Biochemist: The target is large ribosomal subunit protein uL13 from Candidatus Woesearchaeota.

Target sequence: MKMIIDATDAVLGRVAAFAVIRAKQGNDVSVINCEKAVISGSKSYVYAKYDHRMNMGTPRHGPFLSRSPERIMKRAIRGMLEHKKASGKELLSRIKCYSGVPDALRGQKAERAPKSDISKIPNTRFVRVSALSNHLGGQ

Starting binder: MLTPQEKAEKTVDKIGDDYDKKLEEYLKAGATYDPKGKLLKLEKEMKRKVSEAANWMVRAEKKEAKQ

Predicted complex (target, then binder):
Amino acid sequence: MKMIIDATDAVLGRVAAFAVIRAKQGNDVSVINCEKAVISGSKSYVYAKYDHRMNMGTPRHGPFLSRSPERIMKRAIRGMLEHKKASGKELLSRIKCYSGVPDALRGQKAERAPKSDISKIPNTRFVRVSALSNHLGGQ
Amino acid sequence: MLTPQEKAEKTVDKIGDDYDKKLEEYLKAGATYDPKGKLLKLEKEMKRKVSEAANWMVRAEKKEAKQ
């Protein structure tokens, strides 16, 4: 079954967890508005964490692989899967991440991950995924 | 009565709540970076617990389908 998750103003990790749950049930999952998601934490902590990840690039993958909002979201999802196993790789391939709303999904009903809205968590510091992507040079 | 999906979602919500609370506590205590990897370990543990909850859900659904 096809499912659309709207990441707008939602905490990255909670969106990723929800996507994993629904994909493991056999859904084809699309995560939209990935650039409008947020990451819990101070700017200094979040930027340093992702700067380190970027500087650890390899010749085959390069330092640019995780700069786009959709790749930032996809990487968070990957961290919650057995991505080195065939079952985890197949599951990951059924989860698609997008900046904005792709034309094929326009007008379709999207769901929100439970308790993902920034108003529902105790943290006071957040970094917008779009801001992080710009910091990393991913546009 | 909750389905396996609903139970897994509630477990994942609690995992997220625990992680976000601990992260905020560390950052409020003045942690501006993570030289000993405590926050990285916390994040990895959170992701591991999510994966385990999702796998439990799948096994529970299969068990119910055999009834």
């Amino acid at each position: 079954m096809k499912m659309i998750i709207d990441a707008t103003d939602a905490v990255l990790g909670r969106v990723a967890a929800f996507a994993v749950i629904r994909a493991k049930q056999g859904n084809d999952v699309s995560v939209i508005n990935c650039e409008k998601a947020v990451i819990s934490g101070s700017k200094s902590y979040v930027y340093a964490k992702y700067d380190h990840r970027m500087n650890m690039g390899t010749p085959r993958h390069g330092p640019f692989l995780s700069r786009s909002p959709e790749r930032i979201m996809k990487r968070a999802i990957r961290g919650m899967l057995e991505h080195k196993k065939a079952s985890g790789k197949e599951l990951l391939s059924r989860i698609k991440c997008y900046s904005g709303v792709p034309d094929a999904l326009r007008g379709q009903k999207a769901e929100r991950a439970p308790k993902s809205d920034i108003s529902k968590i105790p943290n006071t510091r957040f970094v917008r995924v779009s801001a992080l992507s710009n910091h990393l040079g991913g546009q | 009565m909750l389905t396996p999906q609903e139970k897994a979602e509630k477990t994942v919500d609690k995992i997220g709540d625990d992680y976000d609370k601990k992260l905020e506590e560390y950052l409020k205590a003045g942690a501006t970076y993570d030289p000993k990897g405590k926050l990285l370990k916390l994040e990895k543990e959170m992701k591991r617990k999510v994966s385990e909850a999702a796998n439990w859900m799948v096994r529970a659904e299969k068990k119910e389908a055999k009834q």

Structural biologist: Nothing here is measured in a lab; the structures and the effect of every change are computed predictions.

Biochemist: What does E9→R/D20→S do in the binder's first helix?

Structural biologist: It ranks lower, so the starting design remains the current lead. Binder E9 and D20 form salt bridges with target R22 and R14, respectively. The new arginine only rests against target P114, while serine keeps hydrogen bonds to R14 and N123 but has no charge. Removing acids from this basic surface probably hurts.

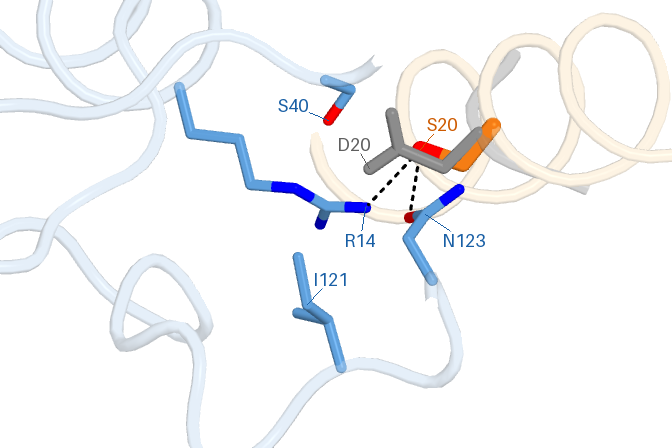
D20→S near target R14, S40 and N123, with the old side chain gray, the new one orange and target residues blue. Each close-up shows one of several predicted models, with close polar atoms joined by dashes; the discussion ignores those that don't recur across predictions.

Biochemist: And L40→M/K47→R/V50→Q, in the second helix?

Structural biologist: Predicted affinity falls. Binder V50 sits against target A17 and M80, a nonpolar patch that polar glutamine only grazes. Arginine at 47 keeps target M80 but loses G79, and position 40 has no steady contact either way.

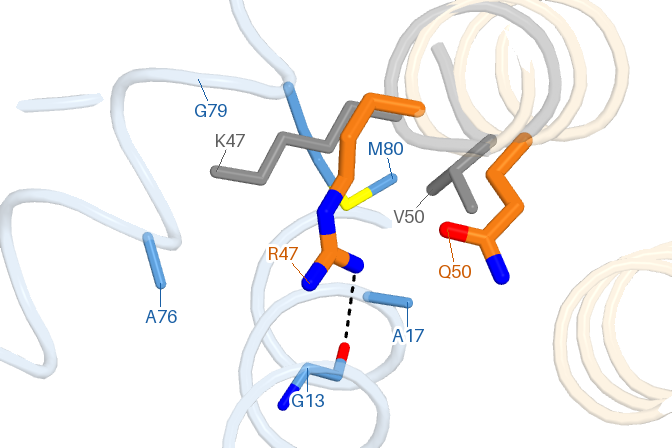
K47→R and V50→Q near target A17, G79 and M80.

Biochemist: How about E9→K/K47→R/M57→I?

Structural biologist: This mutant ranks below the current lead. The salt bridge to target R22 goes again, and binder R47 puts positive charge near target R53. Isoleucine at 57 keeps target I21 but lacks methionine's contact with Q25. Any of these could contribute.

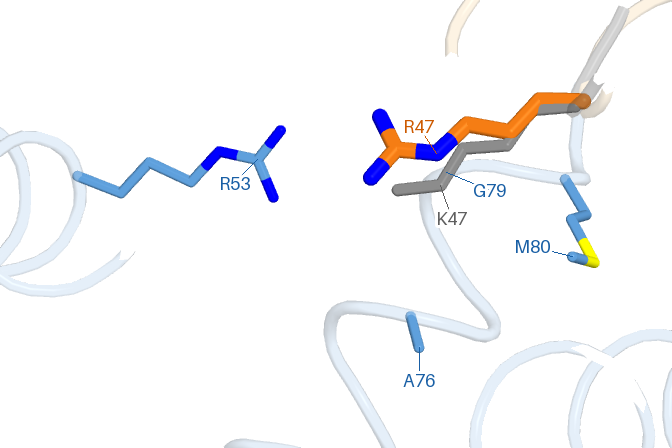
K47→R near target R53, G79 and M80.

Biochemist: What happens with G16→L/D34→S/E61→L?

Structural biologist: Predicted affinity rises, making this the current lead. Binder G16 offers target R14 only a backbone hydrogen bond, whereas leucine packs against it. Binder D13 also gains a salt bridge to R14. Loop position 34 makes no steady contact, and leucine at 61 gives up a hydrogen bond to target Q25. The added packing is a plausible cause, though not isolated.

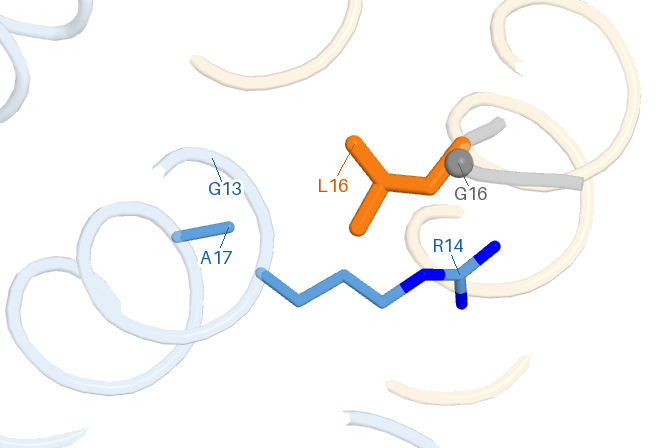
G16→L near target G13, R14 and A17.

Biochemist: On that background, what about Y33→W/V50→F/M57→V?

Structural biologist: It ranks far lower. In the binder's loop, tryptophan covers target Y45, A48, K49 and H52 as tyrosine does, but loses the hydrogen bond to H52. Valine at 57 drops target I21 and K24. Phenylalanine at 50 touches more of the target, though its bulk may fit poorly.

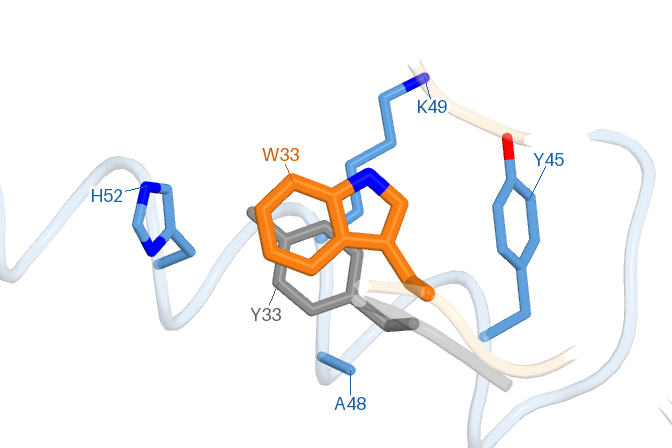
Y33→W near target Y45, A48, K49 and H52.

Biochemist: Where does L16→Y/K47→R/M57→Y land?

Structural biologist: Far below the current lead. Tyrosine at 16 adds contacts with target G13 and M80, but binder D13 loses its bridge to target R14. Arginine at 47 leaves target G79 and M80 while staying near positive R53, and tyrosine at 57 loses target K24. These losses may outweigh the new contacts.

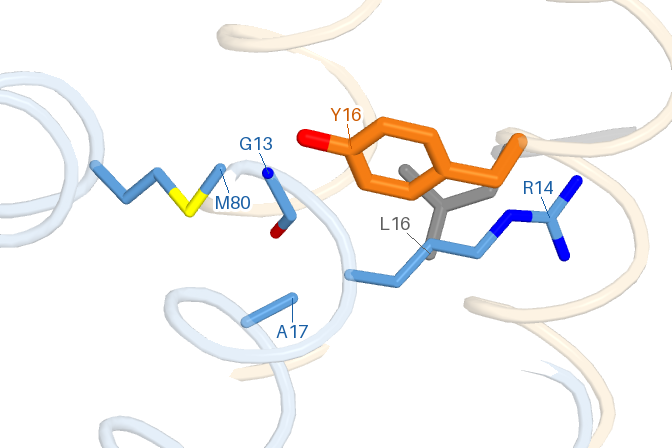
L16→Y near target G13, R14 and M80.

Biochemist: What does K28→Y/K47→F change?

Structural biologist: Predicted affinity holds about level, and the current lead stays. Binder position 28 only brushes target R125 with either residue. Phenylalanine at 47 retains target G79 and M80 and removes the like charge near R53. That looks helpful, so the contacts don't explain the lack of gain.

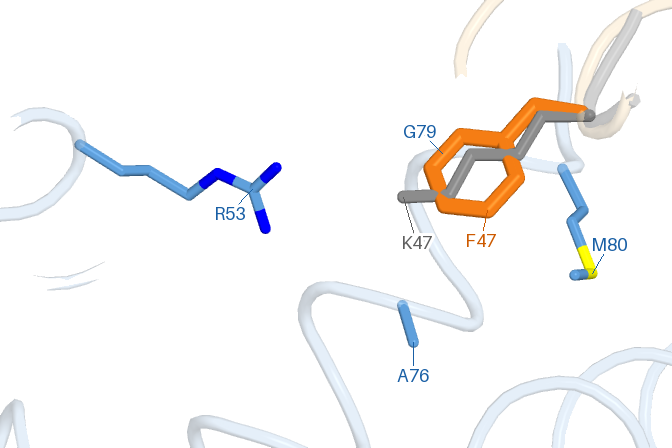
K47→F near target R53, G79 and M80.

Biochemist: And D13→Y/K47→S?

Structural biologist: The ranking hardly moves. Binder position 13 trades its salt bridge with target R14 for packing and a hydrogen bond to the backbone of P114. Serine at 47 sheds the positive charge but scarcely reaches target G79 and M80. Gains and losses may cancel.

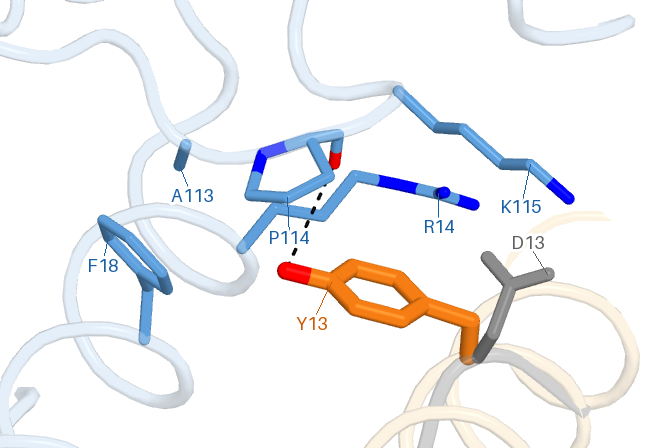
D13→Y near target R14, P114 and K115.

Biochemist: How does D13→L/E24→I/E43→A fare?

Structural biologist: Predicted affinity falls sharply. Binder D13 loses its salt bridge to target R14, position 43 loses those to target K49 and R53, and isoleucine at 24 cannot keep glutamate's hydrogen bonds to target T124. Stripping three acids together is probably too costly, though their shares are unknown.

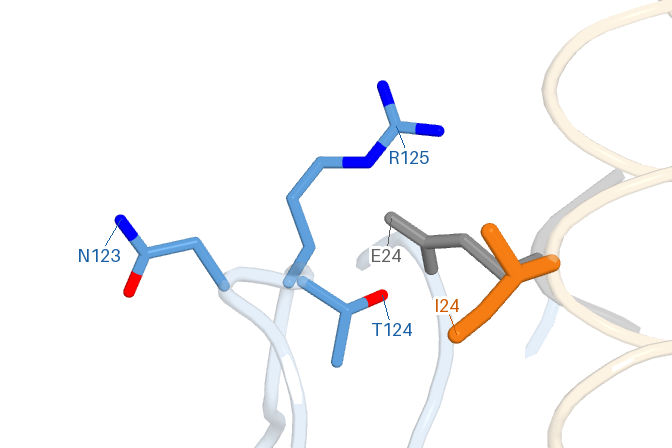
E24→I near target N123, T124 and R125.

Biochemist: What about D20→E/E43→R?

Structural biologist: It ranks about the same. Glutamate at 20 keeps the backbone hydrogen bond to target N123 but loses the bridge to R14. Arginine at 43 replaces attraction to target K49 and R53 with like charge, although it packs against K49. The contacts don't explain this tolerance, which suggests those bridges are not individually essential.

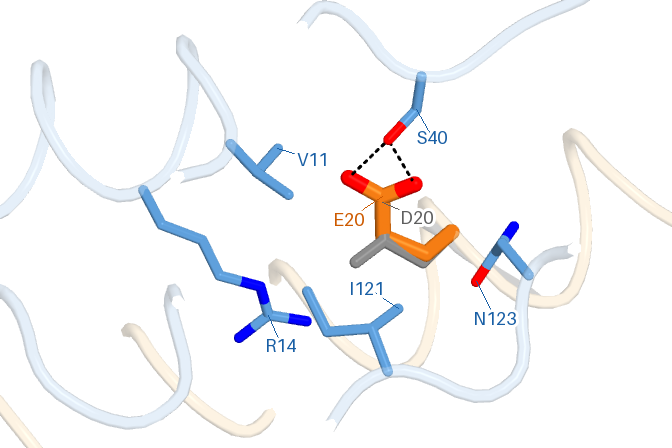
D20→E near target R14, S40 and N123.

Biochemist: Next is L23→Y/L39→F/K47→M.

Structural biologist: That mutant ranks lower. Both new rings meet target Y45, as the leucines do, and methionine at 47 keeps target G79 and M80. However, position 23 shifts from target S40 to G41, and binder E24 loses its hydrogen bonds to target T124. The extra bulk may disturb neighboring contacts.

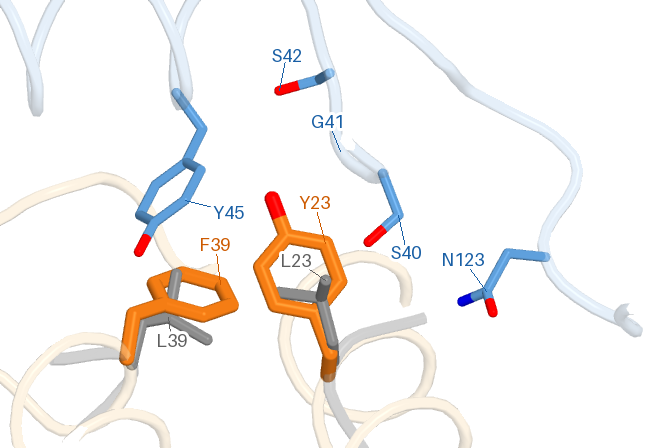
L23→Y and L39→F near target S40, G41 and Y45.

Biochemist: What comes of D20→H/L61→Y?

Structural biologist: Predicted affinity is essentially unchanged. Histidine gives up the salt bridge to target R14, but hydrogen-bonds to S40 and keeps the backbone bond to N123, perhaps compensating. Binder position 61 only skims target Q25 with either side chain.

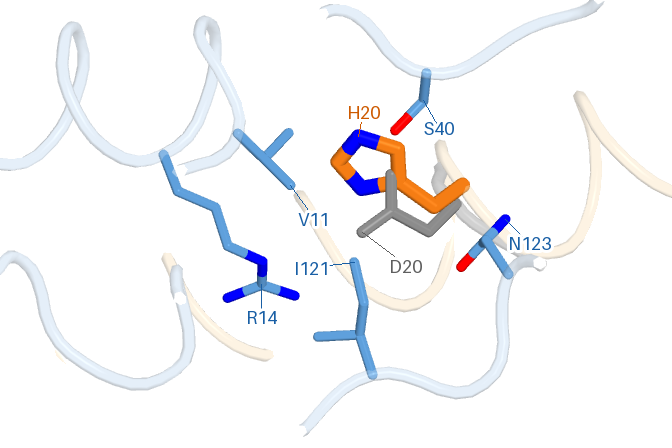
D20→H near target R14, S40 and N123.

Biochemist: And L23→W/E24→G/S51→N?

Structural biologist: The ranking drops. Glycine at 24 loses the contacts with target N123 and T124, and may also loosen the helix. Asparagine at 51 swaps hydrogen bonds to target M80 and E82 for one to target K24. Tryptophan at 23 reaches target S40, G41 and Y45, but binder L27 loses its contact with that tyrosine.

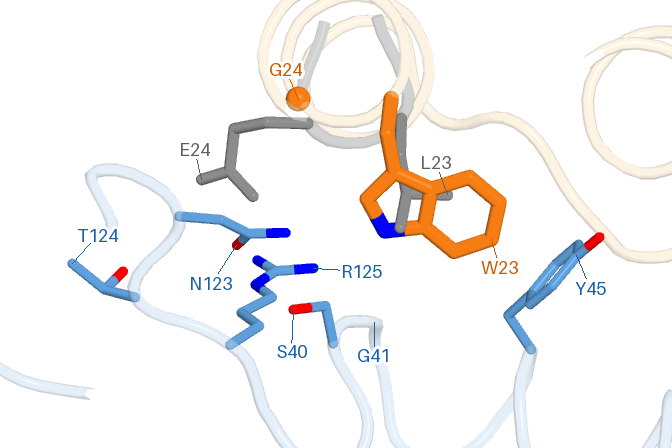
L23→W and E24→G near target S40, Y45, N123 and T124.

Biochemist: How does D20→E/L23→V compare?

Structural biologist: It ranks alongside the current lead. Here glutamate keeps both the bridge to target R14 and the backbone bond to N123. The shorter valine loses target S40 and Y45, so that packing from binder position 23 seems dispensable.

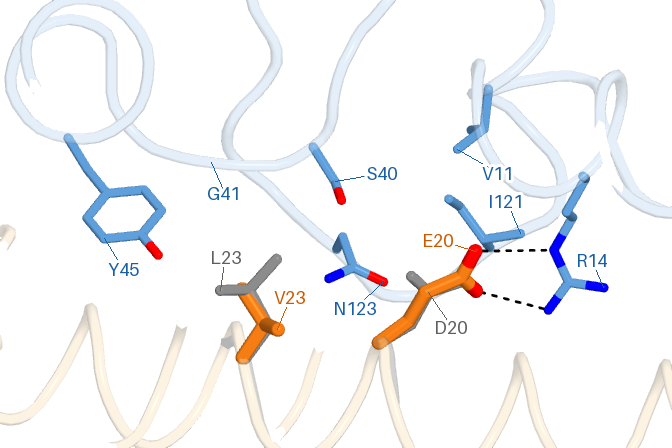
D20→E and L23→V near target R14, S40, Y45 and N123.

Biochemist: What does L16→M/L27→K/N55→Y do?

Structural biologist: It lowers predicted affinity. Methionine at 16 still lies against target R14 and adds G13, but lysine at 27 loses target G41 and brings positive charge to a basic target. Tyrosine at 55 abandons asparagine's hydrogen bonds to target K24 and E82, a likely contributor.

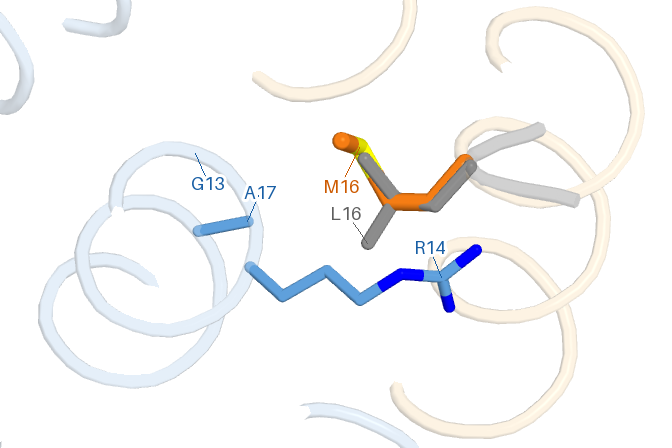
L16→M near target G13, R14 and A17.

Biochemist: And D13→V/K47→L?

Structural biologist: This mutant ranks higher and becomes the current lead. Valine gives up the bridge to target R14 but nestles against P114 and K115. Leucine keeps target G79 and M80 without placing a positive charge near R53. Binder E9 and V12 also gain packing against target I21. A better nonpolar fit may explain it, but neither substitution is tested alone, and other uncharged residues at these positions bring no gain in their mutants.

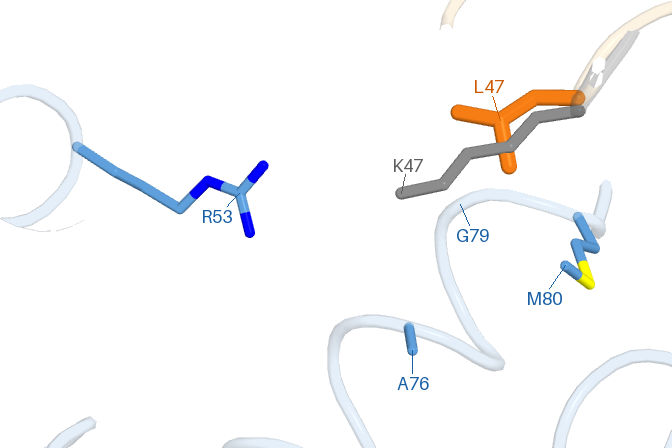
K47→L near target R53, G79 and M80.

Biochemist: Which design comes out best overall?

Structural biologist: That one, carrying D13→V/G16→L/D34→S/K47→L/E61→L. It ranks far above the start, with a confidently predicted interface.

Final binder: MLTPQEKAEKTVVKILDDYDKKLEEYLKAGATYSPKGKLLKLEKEMLRKVSEAANWMVRALKKEAKQ

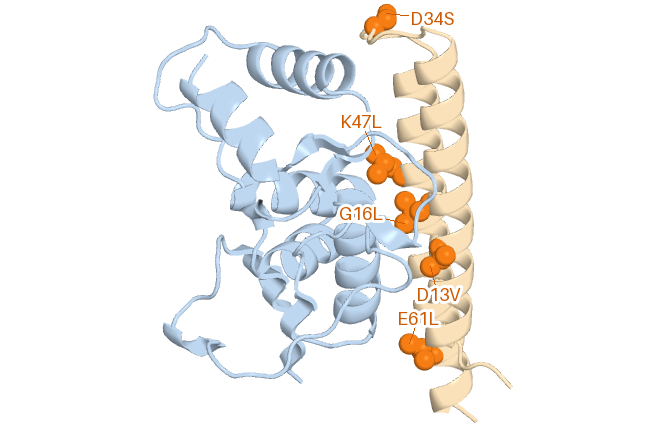
The final complex, with the target pale blue, the binder pale orange and side chains that differ from the start as orange spheres.

Biochemist: So what does this target want from a binder?

Structural biologist: The predictions favor modest nonpolar side chains set among acidic and polar contacts, though every inference rests on combined substitutions. Binder V13 lies on target P114 and K115, L16 on R14, L47 on G79 and M80, V50 on A17 and M80, and M57 on I21, K24 and Q25.

Around these, they favor keeping binder E9 paired with target R22, and D17 with R14. They also favor hydrogen bonds from binder E24 to target T124, from Y33 to H52, and from S51 and N55 to E82. Binder D20 and E43 form salt bridges but tolerate some replacements, while positions 28 and 61 contribute little contact.

The changes to avoid are those found only in lower-ranking mutants: positive charge at binder position 9, arginine at 47, large rings at 16, 23 or 50, replacing E24 or M57, and removing several acids at once.